Biochemist: The target is the blue (type 1) copper domain-containing protein of Halococcoides cellulosivorans.

Target sequence: MTRRQYLASTGGLAVLGLAGCSSGDGGAGPDGSTVEMVSNGDGHHFHPHVLRIEPGETVTWTLESGVHTATAYASANDRPDRIPEAAAAWDSTTIAEEGAEFTKTFEITGVYDYFCRPHEAGGMLGSIVVGESSDGPGLAAPQSALPEGARTKIESLNHEATEGESDHDH

Starting minibinder: DLRVYLRFFKSKRRLRRFIRAALRHIRRFEDDTSLSPEEQMRAFFEENGIEPTPILESLFIDLLYLVKAGQEDAIRRFYYRYLR

Predicted structure:
Amino acid sequence: MTRRQYLASTGGLAVLGLAGCSSGDGGAGPDGSTVEMVSNGDGHHFHPHVLRIEPGETVTWTLESGVHTATAYASANDRPDRIPEAAAAWDSTTIAEEGAEFTKTFEITGVYDYFCRPHEAGGMLGSIVVGESSDGPGLAAPQSALPEGARTKIESLNHEATEGESDHDH
Amino acid sequence: DLRVYLRFFKSKRRLRRFIRAALRHIRRFEDDTSLSPEEQMRAFFEENGIEPTPILESLFIDLLYLVKAGQEDAIRRFYYRYLR
Repeated sequence: MTRRQYLASTGGLAVLGLAGCSSGDGGAGPDGSTVEMVSNGDGHHFHPHVLRIEPGETVTWTLESGVHTATAYASANDRPDRIPEAAAAWDSTTIAEEGAEFTKTFEITGVYDYFCRPHEAGGMLGSIVVGESSDGPGLAAPQSALPEGARTKIESLNHEATEGESDHDH
Repeated sequence: DLRVYLRFFKSKRRLRRFIRAALRHIRRFEDDTSLSPEEQMRAFFEENGIEPTPILESLFIDLLYLVKAGQEDAIRRFYYRYLR
């Protein structure tokens, strides 16, 4: 398995002070390839919950408010696997400064579930859907070892990831 | 970024008191790996007689993870800039 090649090639970098200066090429589109990390009156969220991209695209996680991580569901992170077998795991580490970003480029098709470490039990999880393949553990039923809030969110993410055009709640 | 909590507390004094109490509790148990974050949080609210709410729980957990990440300076800057 080539898990470590993504870690070596992507550089899990939280970039402070340059968050608004990224070009639109790989990480800066306001809605296309950006996930916001938010704390508000309704809890803690990744927006969107499910982000669809093409292989080779870069996702940018931006801190809107609160304290968060973007951490892949993988054994390297002491969690059950919910990313494609061939894909490398990632962990942004704690992002706490306004405007901070973390970026990752996704080459391998499939569904990648990830979570916020401090807010996993409260259901702060998201999915990156790369390409059209749905094979792999990212759409499997939630593993019983996960907290209840995470399991409930995974069921919602699986539903959203498989509904296609009928989901207009976002 | 802890600024989100400014709009949920009507008094800077209450927010200051909560943060000080939370940090005192977190530092007391910093080397105790036998407690999960949820267990530490529950003990904090019980020991201090504080009714847990989603906002207070979120703030406690955020403070805990900043301390665990070695990022206490973020807490100090927030406190000093907005709460003093």

Structural biologist: All the structures and binding effects here come from computation rather than measurement.

Biochemist: The first step is D1T/Y5S/S58Y. What do those binder residues touch?

Structural biologist: Asp1 makes backbone hydrogen bonds with the target's Gly66 and Ala96. Tyr5 grazes target His44, and Ser58 hydrogen-bonds to it. The variant ranks far lower, with no reliable placement on the target. Tyrosine may be too bulky to replace that serine, though the substitutions cannot be separated.

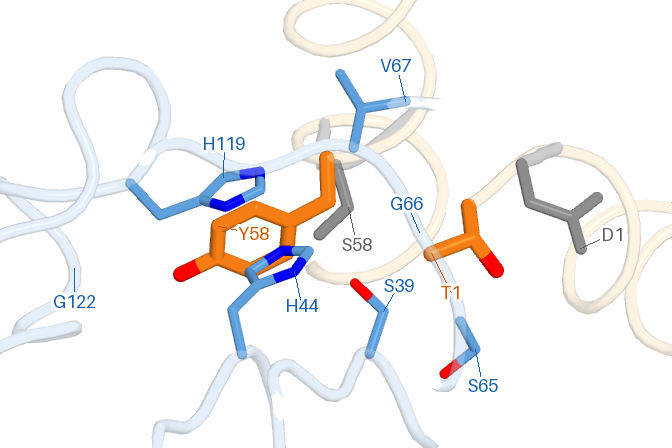
D1T and S58Y overlaid on the earlier pose near target His44 and Gly66, with old side chains gray, new ones orange and target residues blue. Each close-up shows one of several predicted models, with close polar atoms joined by dashes; the text counts only contacts that most of the models share.

Biochemist: What about R7Q/D62K?

Structural biologist: Binder Arg7 has no stable partner, while Asp62 rests against target Val67 and hydrogen-bonds to His119. The predicted effect is strongly negative, and the binding mode becomes uncertain. A long, positive lysine probably cannot stand in for a short hydrogen-bond acceptor.

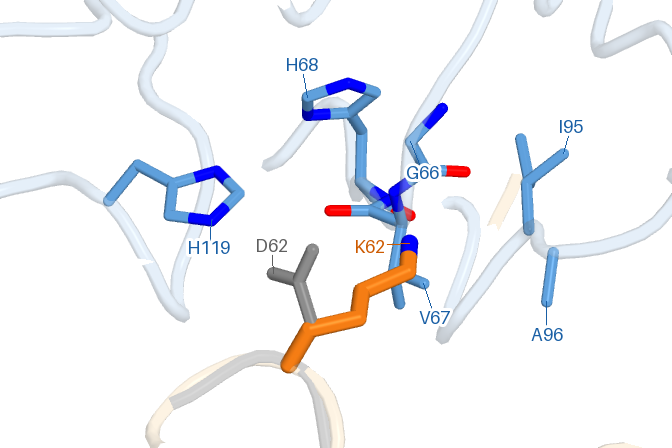
D62K overlaid on the earlier pose near target Val67 and His119.

Biochemist: And R3N/S58N?

Structural biologist: The binder's Arg3 forms a salt bridge with target Glu98, and Ser58 bonds to target His44. This pair is expected to hurt badly. No dependable complex emerges, and disrupting either polar link could be responsible.

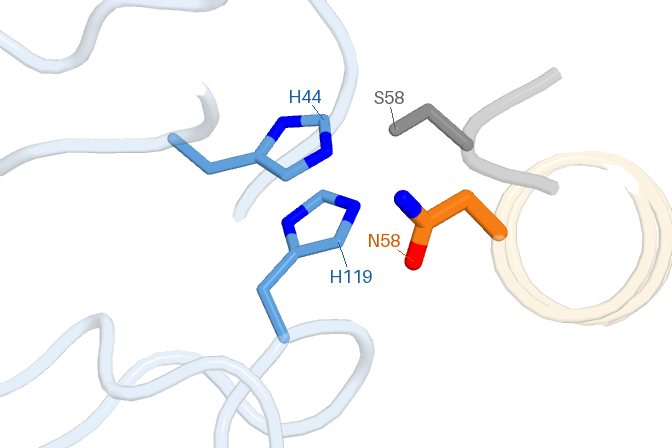
S58N beside target His44 and His119.

Biochemist: How does R3K/E38D/D62I fare?

Structural biologist: Besides binder Arg3 and Asp62, it replaces Glu38, which only brushes target Ala121. It ranks much lower and finds no convincing position. Two substitutions preserve charge, so suspicion falls on isoleucine, whose side chain cannot hydrogen-bond to target His119.

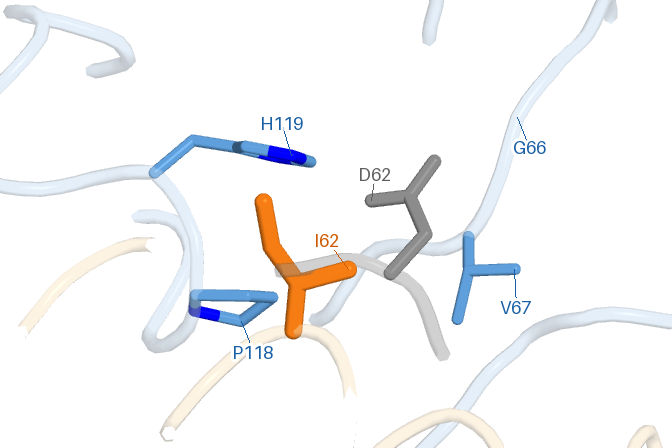
D62I near target Val67, Pro118 and His119.

Biochemist: Next is D62V/Y65S.

Structural biologist: Asp62 changes along with Tyr65, which lies against the target's Arg117 and Pro118. The step is predicted to be very harmful, leaving the docking unresolved. Valine lacks a polar group and serine lacks the ring's broad surface, so both losses may count.

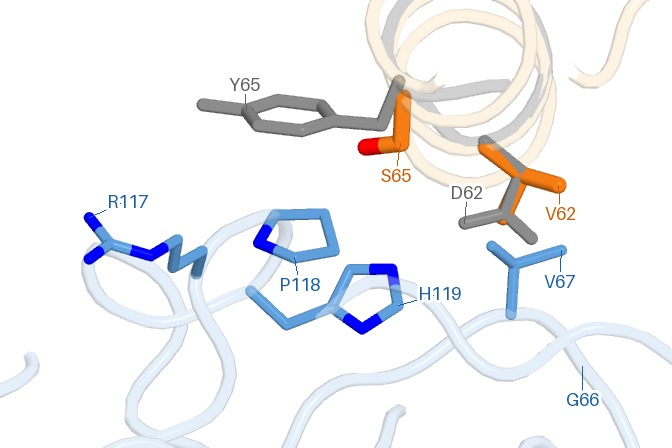
D62V and Y65S overlaid on the earlier pose near target Val67, Arg117, Pro118 and His119.

Biochemist: What happens with V4P/A43R/Q71A?

Structural biologist: Binder Val4 touches target Ser39 and Ser65, Gln71 touches target Thr94, and Ala43 has no lasting contact. The predicted effect is heavily negative, with no trustworthy pose. Proline can disturb a helix and alanine has little reach, but the cause is unclear. The starting sequence remains the best design so far.

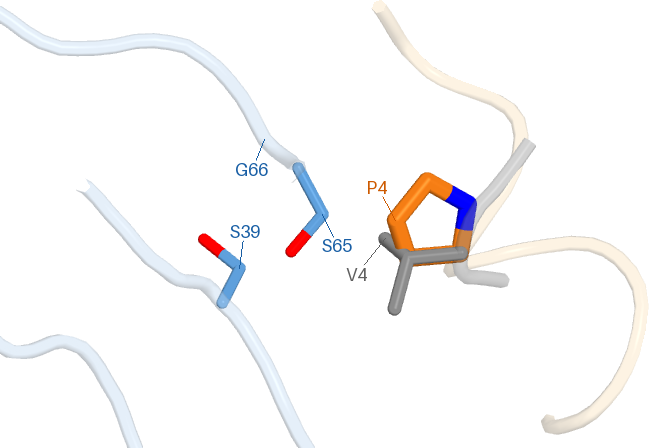
V4P near target Ser39, Ser65 and Gly66.

Biochemist: And S36T/I61M?

Structural biologist: Ser36 sits in a binder loop with no regular target contact, and Ile61, in the fourth helix, leans on target Pro118. The modelled interface improves greatly, making this the best design so far. Thr36 still has no partner, Met61 keeps the Pro118 contact, and binder Tyr65 gains a hydrogen bond, involving backbone, with target Thr94. Flexible methionine may fit the proline ring better, though its contribution is not isolated.

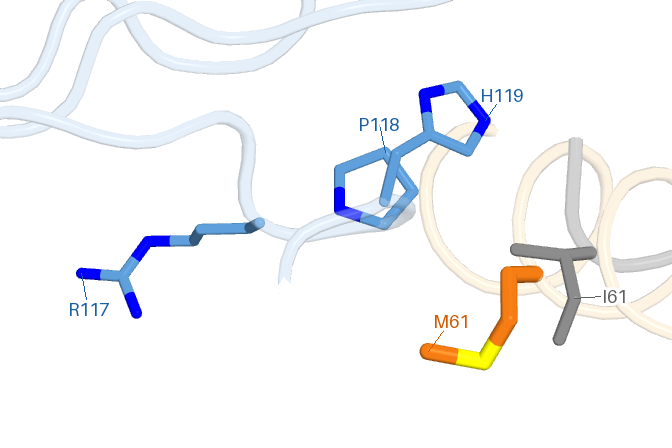
I61M beside target Arg117, Pro118 and His119.

Biochemist: On that background, what does K68E/Q71K/A74V do?

Structural biologist: Binder Lys68 and Ala74 make no consistent contacts, while Gln71 now hydrogen-bonds to the backbone of target Thr94. The variant ranks higher and becomes the best design so far, carrying all five substitutions forward. The pose shifts. Glu68 meets the target's Arg3 and Leu7 and hydrogen-bonds to its Arg4 backbone. Lys71 rests on target Thr94, Val74 reaches Ala96, and binder Val4 picks up Asn40. An acid plausibly suits the arginine-rich N-terminus and valine adds nonpolar surface, but the credit cannot be divided.

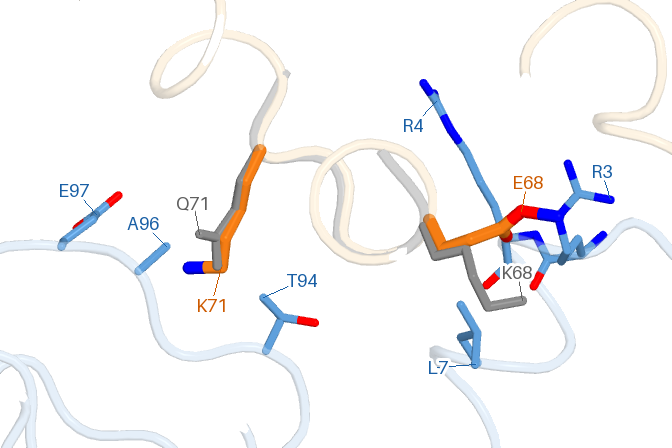
K68E and Q71K near target Arg3, Arg4, Leu7 and Thr94, with the old binder overlaid on the new pose.

Biochemist: Then comes E30G/Q40I/L64Y.

Structural biologist: Binder Glu30 forms a salt bridge with target Arg4 and a backbone hydrogen bond with target Arg3. Gln40 also bonds to that Arg3, and Leu64 skims it. The modelled interface deteriorates sharply. None of the replacements holds a contact, and binder Val74 leaves target Ala96. Losing the polar partners for those arginines is a likely cause.

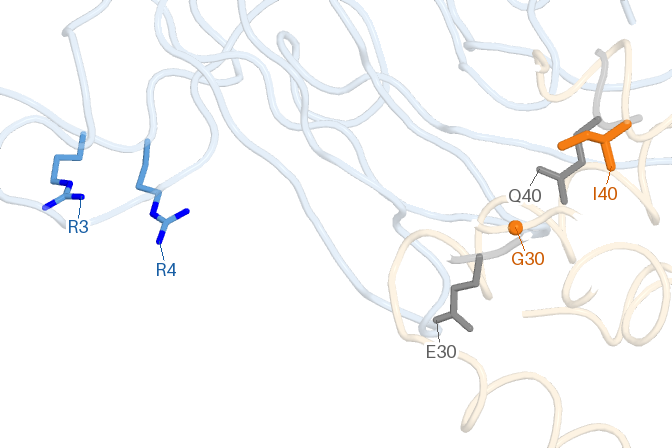
E30G and Q40I near target Arg3 and Arg4.

Biochemist: What about E30N/D62E?

Structural biologist: Glu30 holds the target's N-terminal arginines, and Asp62 meets its Val67 and His119. This ranks far lower. Asn30 merely brushes target Met1. Glu62 keeps the His119 bond, but binder Asp1 loses its bond to target Ala96, and Tyr65 loses its bond, and Lys71 its contact, with Thr94. The missing salt bridge may matter, or the longer acid may displace its neighbors.

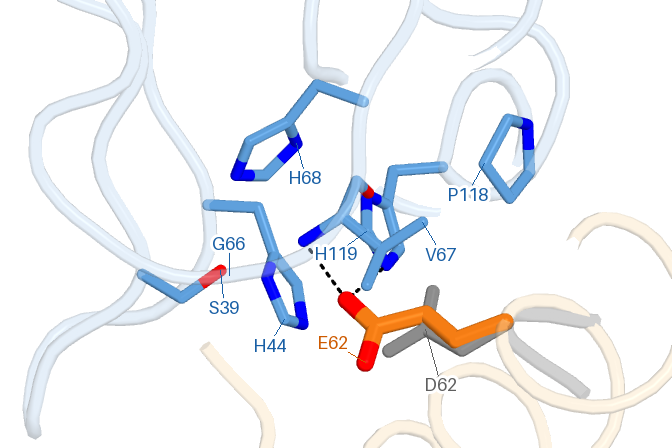
D62E near target His44, Val67 and His119.

Biochemist: And V4T/E68P?

Structural biologist: Binder Val4 sits against target Ser39 and Asn40, and Glu68 engages target Arg3, Arg4 and Leu7. The combination is expected to hurt considerably. Thr4 has no persistent contact, and Pro68 only grazes Arg4 and Leu7. Proline may distort the fourth helix, which supplies much of the interface.

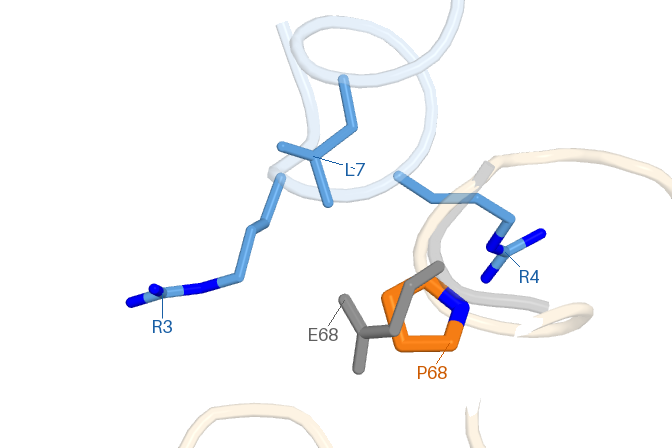
E68P near target Arg3, Arg4 and Leu7.

Biochemist: How does I26Y/Y65S do?

Structural biologist: Binder Ile26 lightly touches target Arg3, while Tyr65 covers target Arg117 and Pro118 and bonds to Thr94. The predicted effect is strongly negative, and no credible pose remains. Both steps containing Y65S go this way, suggesting the ring matters, although neither changes it alone.

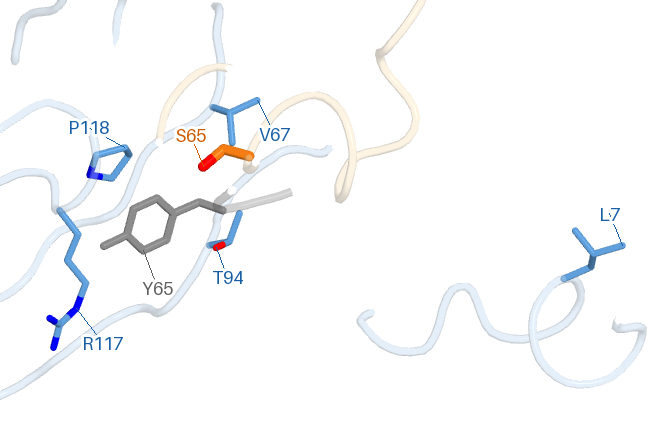
Y65S near target Thr94, Arg117 and Pro118.

Biochemist: What about F8W/D62S?

Structural biologist: Binder Phe8 lies over target Gly41, and Asp62 pairs with Val67 and His119. The step is predicted to be harmless, ranking about level, and is not kept. Trp8 contacts target Asn40 and His44, while Ser62 retains both of aspartate's interactions. Binder Leu2 and Leu66 gain target Val67 and Thr94 respectively, as Val4 loses Asn40 and Lys71 loses Thr94. Position 62 may need a small hydrogen-bonding group more than a charge, unless tryptophan masks a cost.

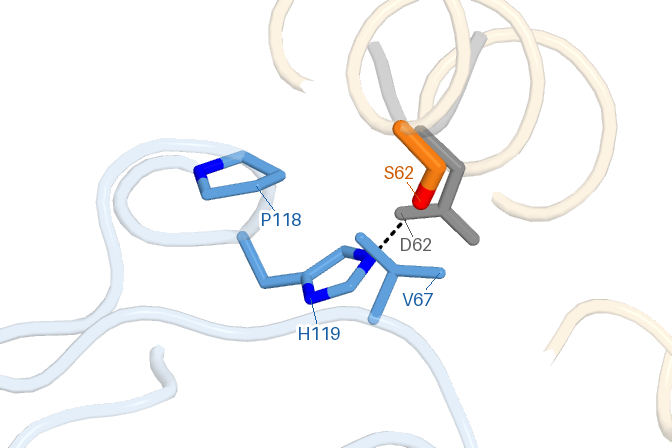
D62S beside target Val67, Pro118 and His119.

Biochemist: And D1E/F29W?

Structural biologist: Binder Asp1 bonds through its backbone to target Gly66 and Ala96, and Phe29 has a backbone-mediated bond with target Arg3. This ranks lower. Glu1 keeps only the Gly66 bond and approaches the like-charged target Glu98, while Trp29 disengages. Binder Lys71 gains target Glu97, but repulsion and the lost bonds probably outweigh that.

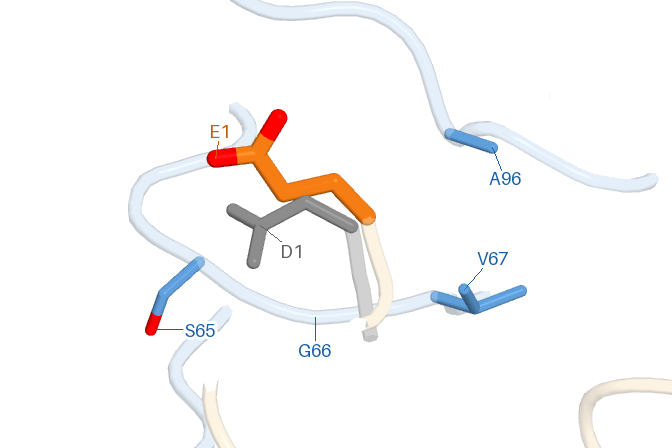
D1E near target Gly66, Val67 and Ala96.

Biochemist: What does V4P/L56A/E68K do?

Structural biologist: Binder Val4 touches target Ser39 and Asn40, Leu56 has no steady partner, and Glu68 holds the target's N-terminal helix. The ranking is essentially unchanged, so the best design so far stays. The pose shifts: Pro4 skims target Ser39, Ser65 and Gly66, and Ala56 and Lys68 make no lasting contacts. Binder Asp1 settles against target Gly66 and Val74 against Glu97, perhaps compensating. So Glu68 appears dispensable, and proline at position 4 can be tolerated.

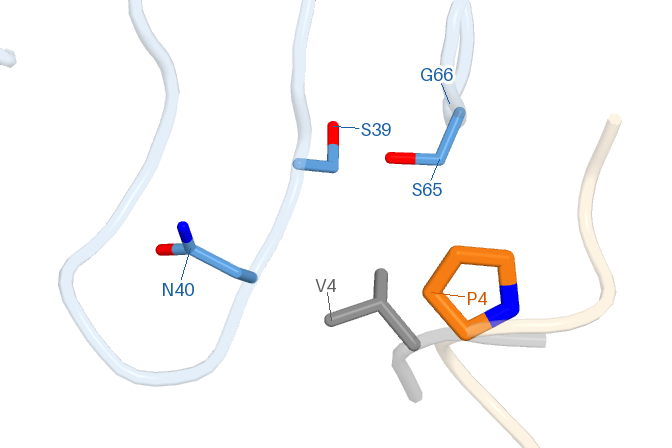
V4P near target Ser39, Asn40, Ser65 and Gly66.

Biochemist: Next is Q40N/L64F.

Structural biologist: Binder Gln40 hydrogen-bonds to target Arg3, which Leu64 just reaches. The step is predicted to be very harmful, with no well-defined complex. Asparagine may be too short, or an aromatic ring at 64 may crowd the site. The earlier step changing both positions has the same ambiguity.

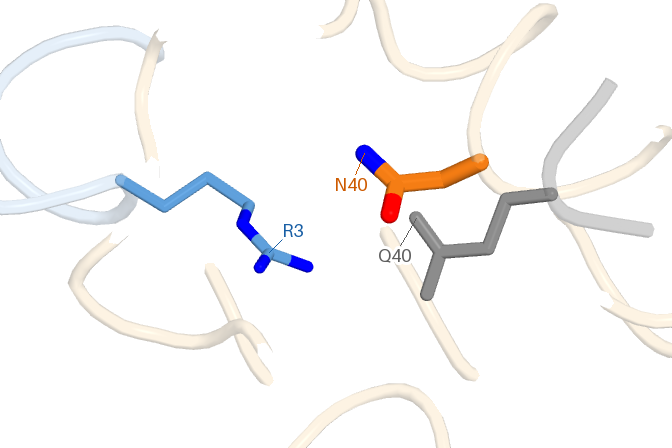
Q40N beside target Arg3.

Biochemist: And R7Y/D62M/K71T?

Structural biologist: Binder Arg7 grazes target Gly41, Asp62 bonds to His119, and Lys71 rests on Thr94. It ranks much lower, and its placement is unreliable. Methionine is a poor substitute for aspartate's hydrogen bonding, which fits the other nonpolar replacements at 62, though the accompanying substitutions may contribute.

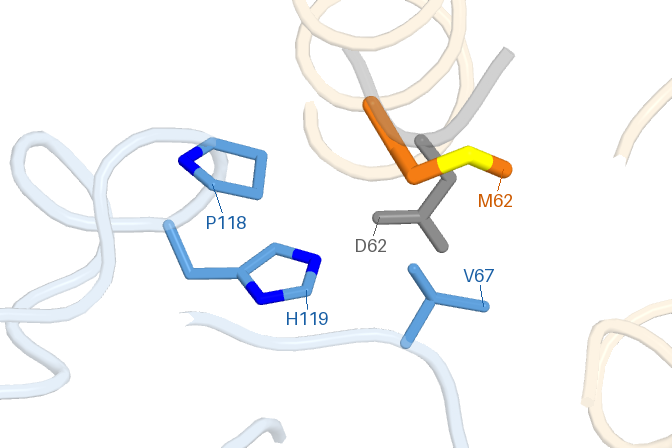
D62M near target Val67, Pro118 and His119.

Biochemist: Which design comes out best overall?

Structural biologist: The one carrying S36T/I61M/K68E/Q71K/A74V. It ranks far higher than the start, and its interface is predicted with confidence.

Final sequence: DLRVYLRFFKSKRRLRRFIRAALRHIRRFEDDTSLTPEEQMRAFFEENGIEPTPILESLFMDLLYLVEAGKEDVIRRFYYRYLR

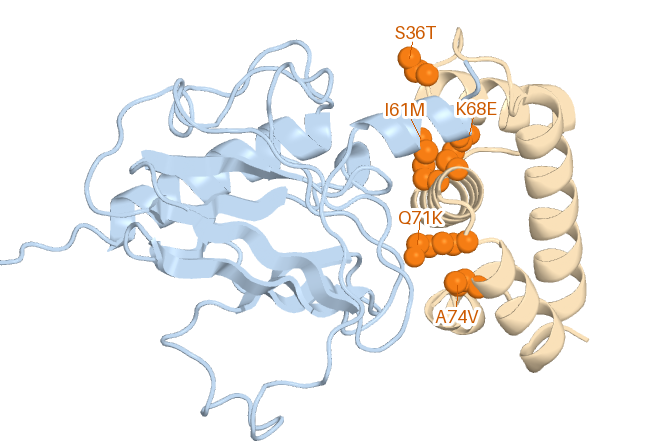
The final complex, with the target pale blue, the binder pale orange and side chains that differ from the start as orange spheres.

Biochemist: So what does this target want from a binder?

Structural biologist: The predictions favor a fourth helix fitted against the target's His44, Val67 and Arg117 to His119. That means small hydrogen-bonding side chains at binder positions 58 and 62, with serine at 58 and aspartate or serine at 62. Beside them, methionine at 61 and tyrosine at 65 cover target Pro118, and leucine at 66 meets Val67.

They also favor acidic and polar partners for the target's Arg3 and Arg4, especially binder Glu30 and Gln40, supported by Glu72 and the more replaceable Glu68. At the edges, binder Asp1 supplies backbone bonds, an aromatic residue at 8 lies near target Asn40 and Gly41, and Lys71 and Val74 meet target Thr94 and Ala96.

The predictions argue against long or nonpolar residues at binder position 62, larger ones at 58, serine at 65, aromatics at 64, proline at 68 and removing the acid at 30. Because every step combines substitutions, each of these preferences remains an inference.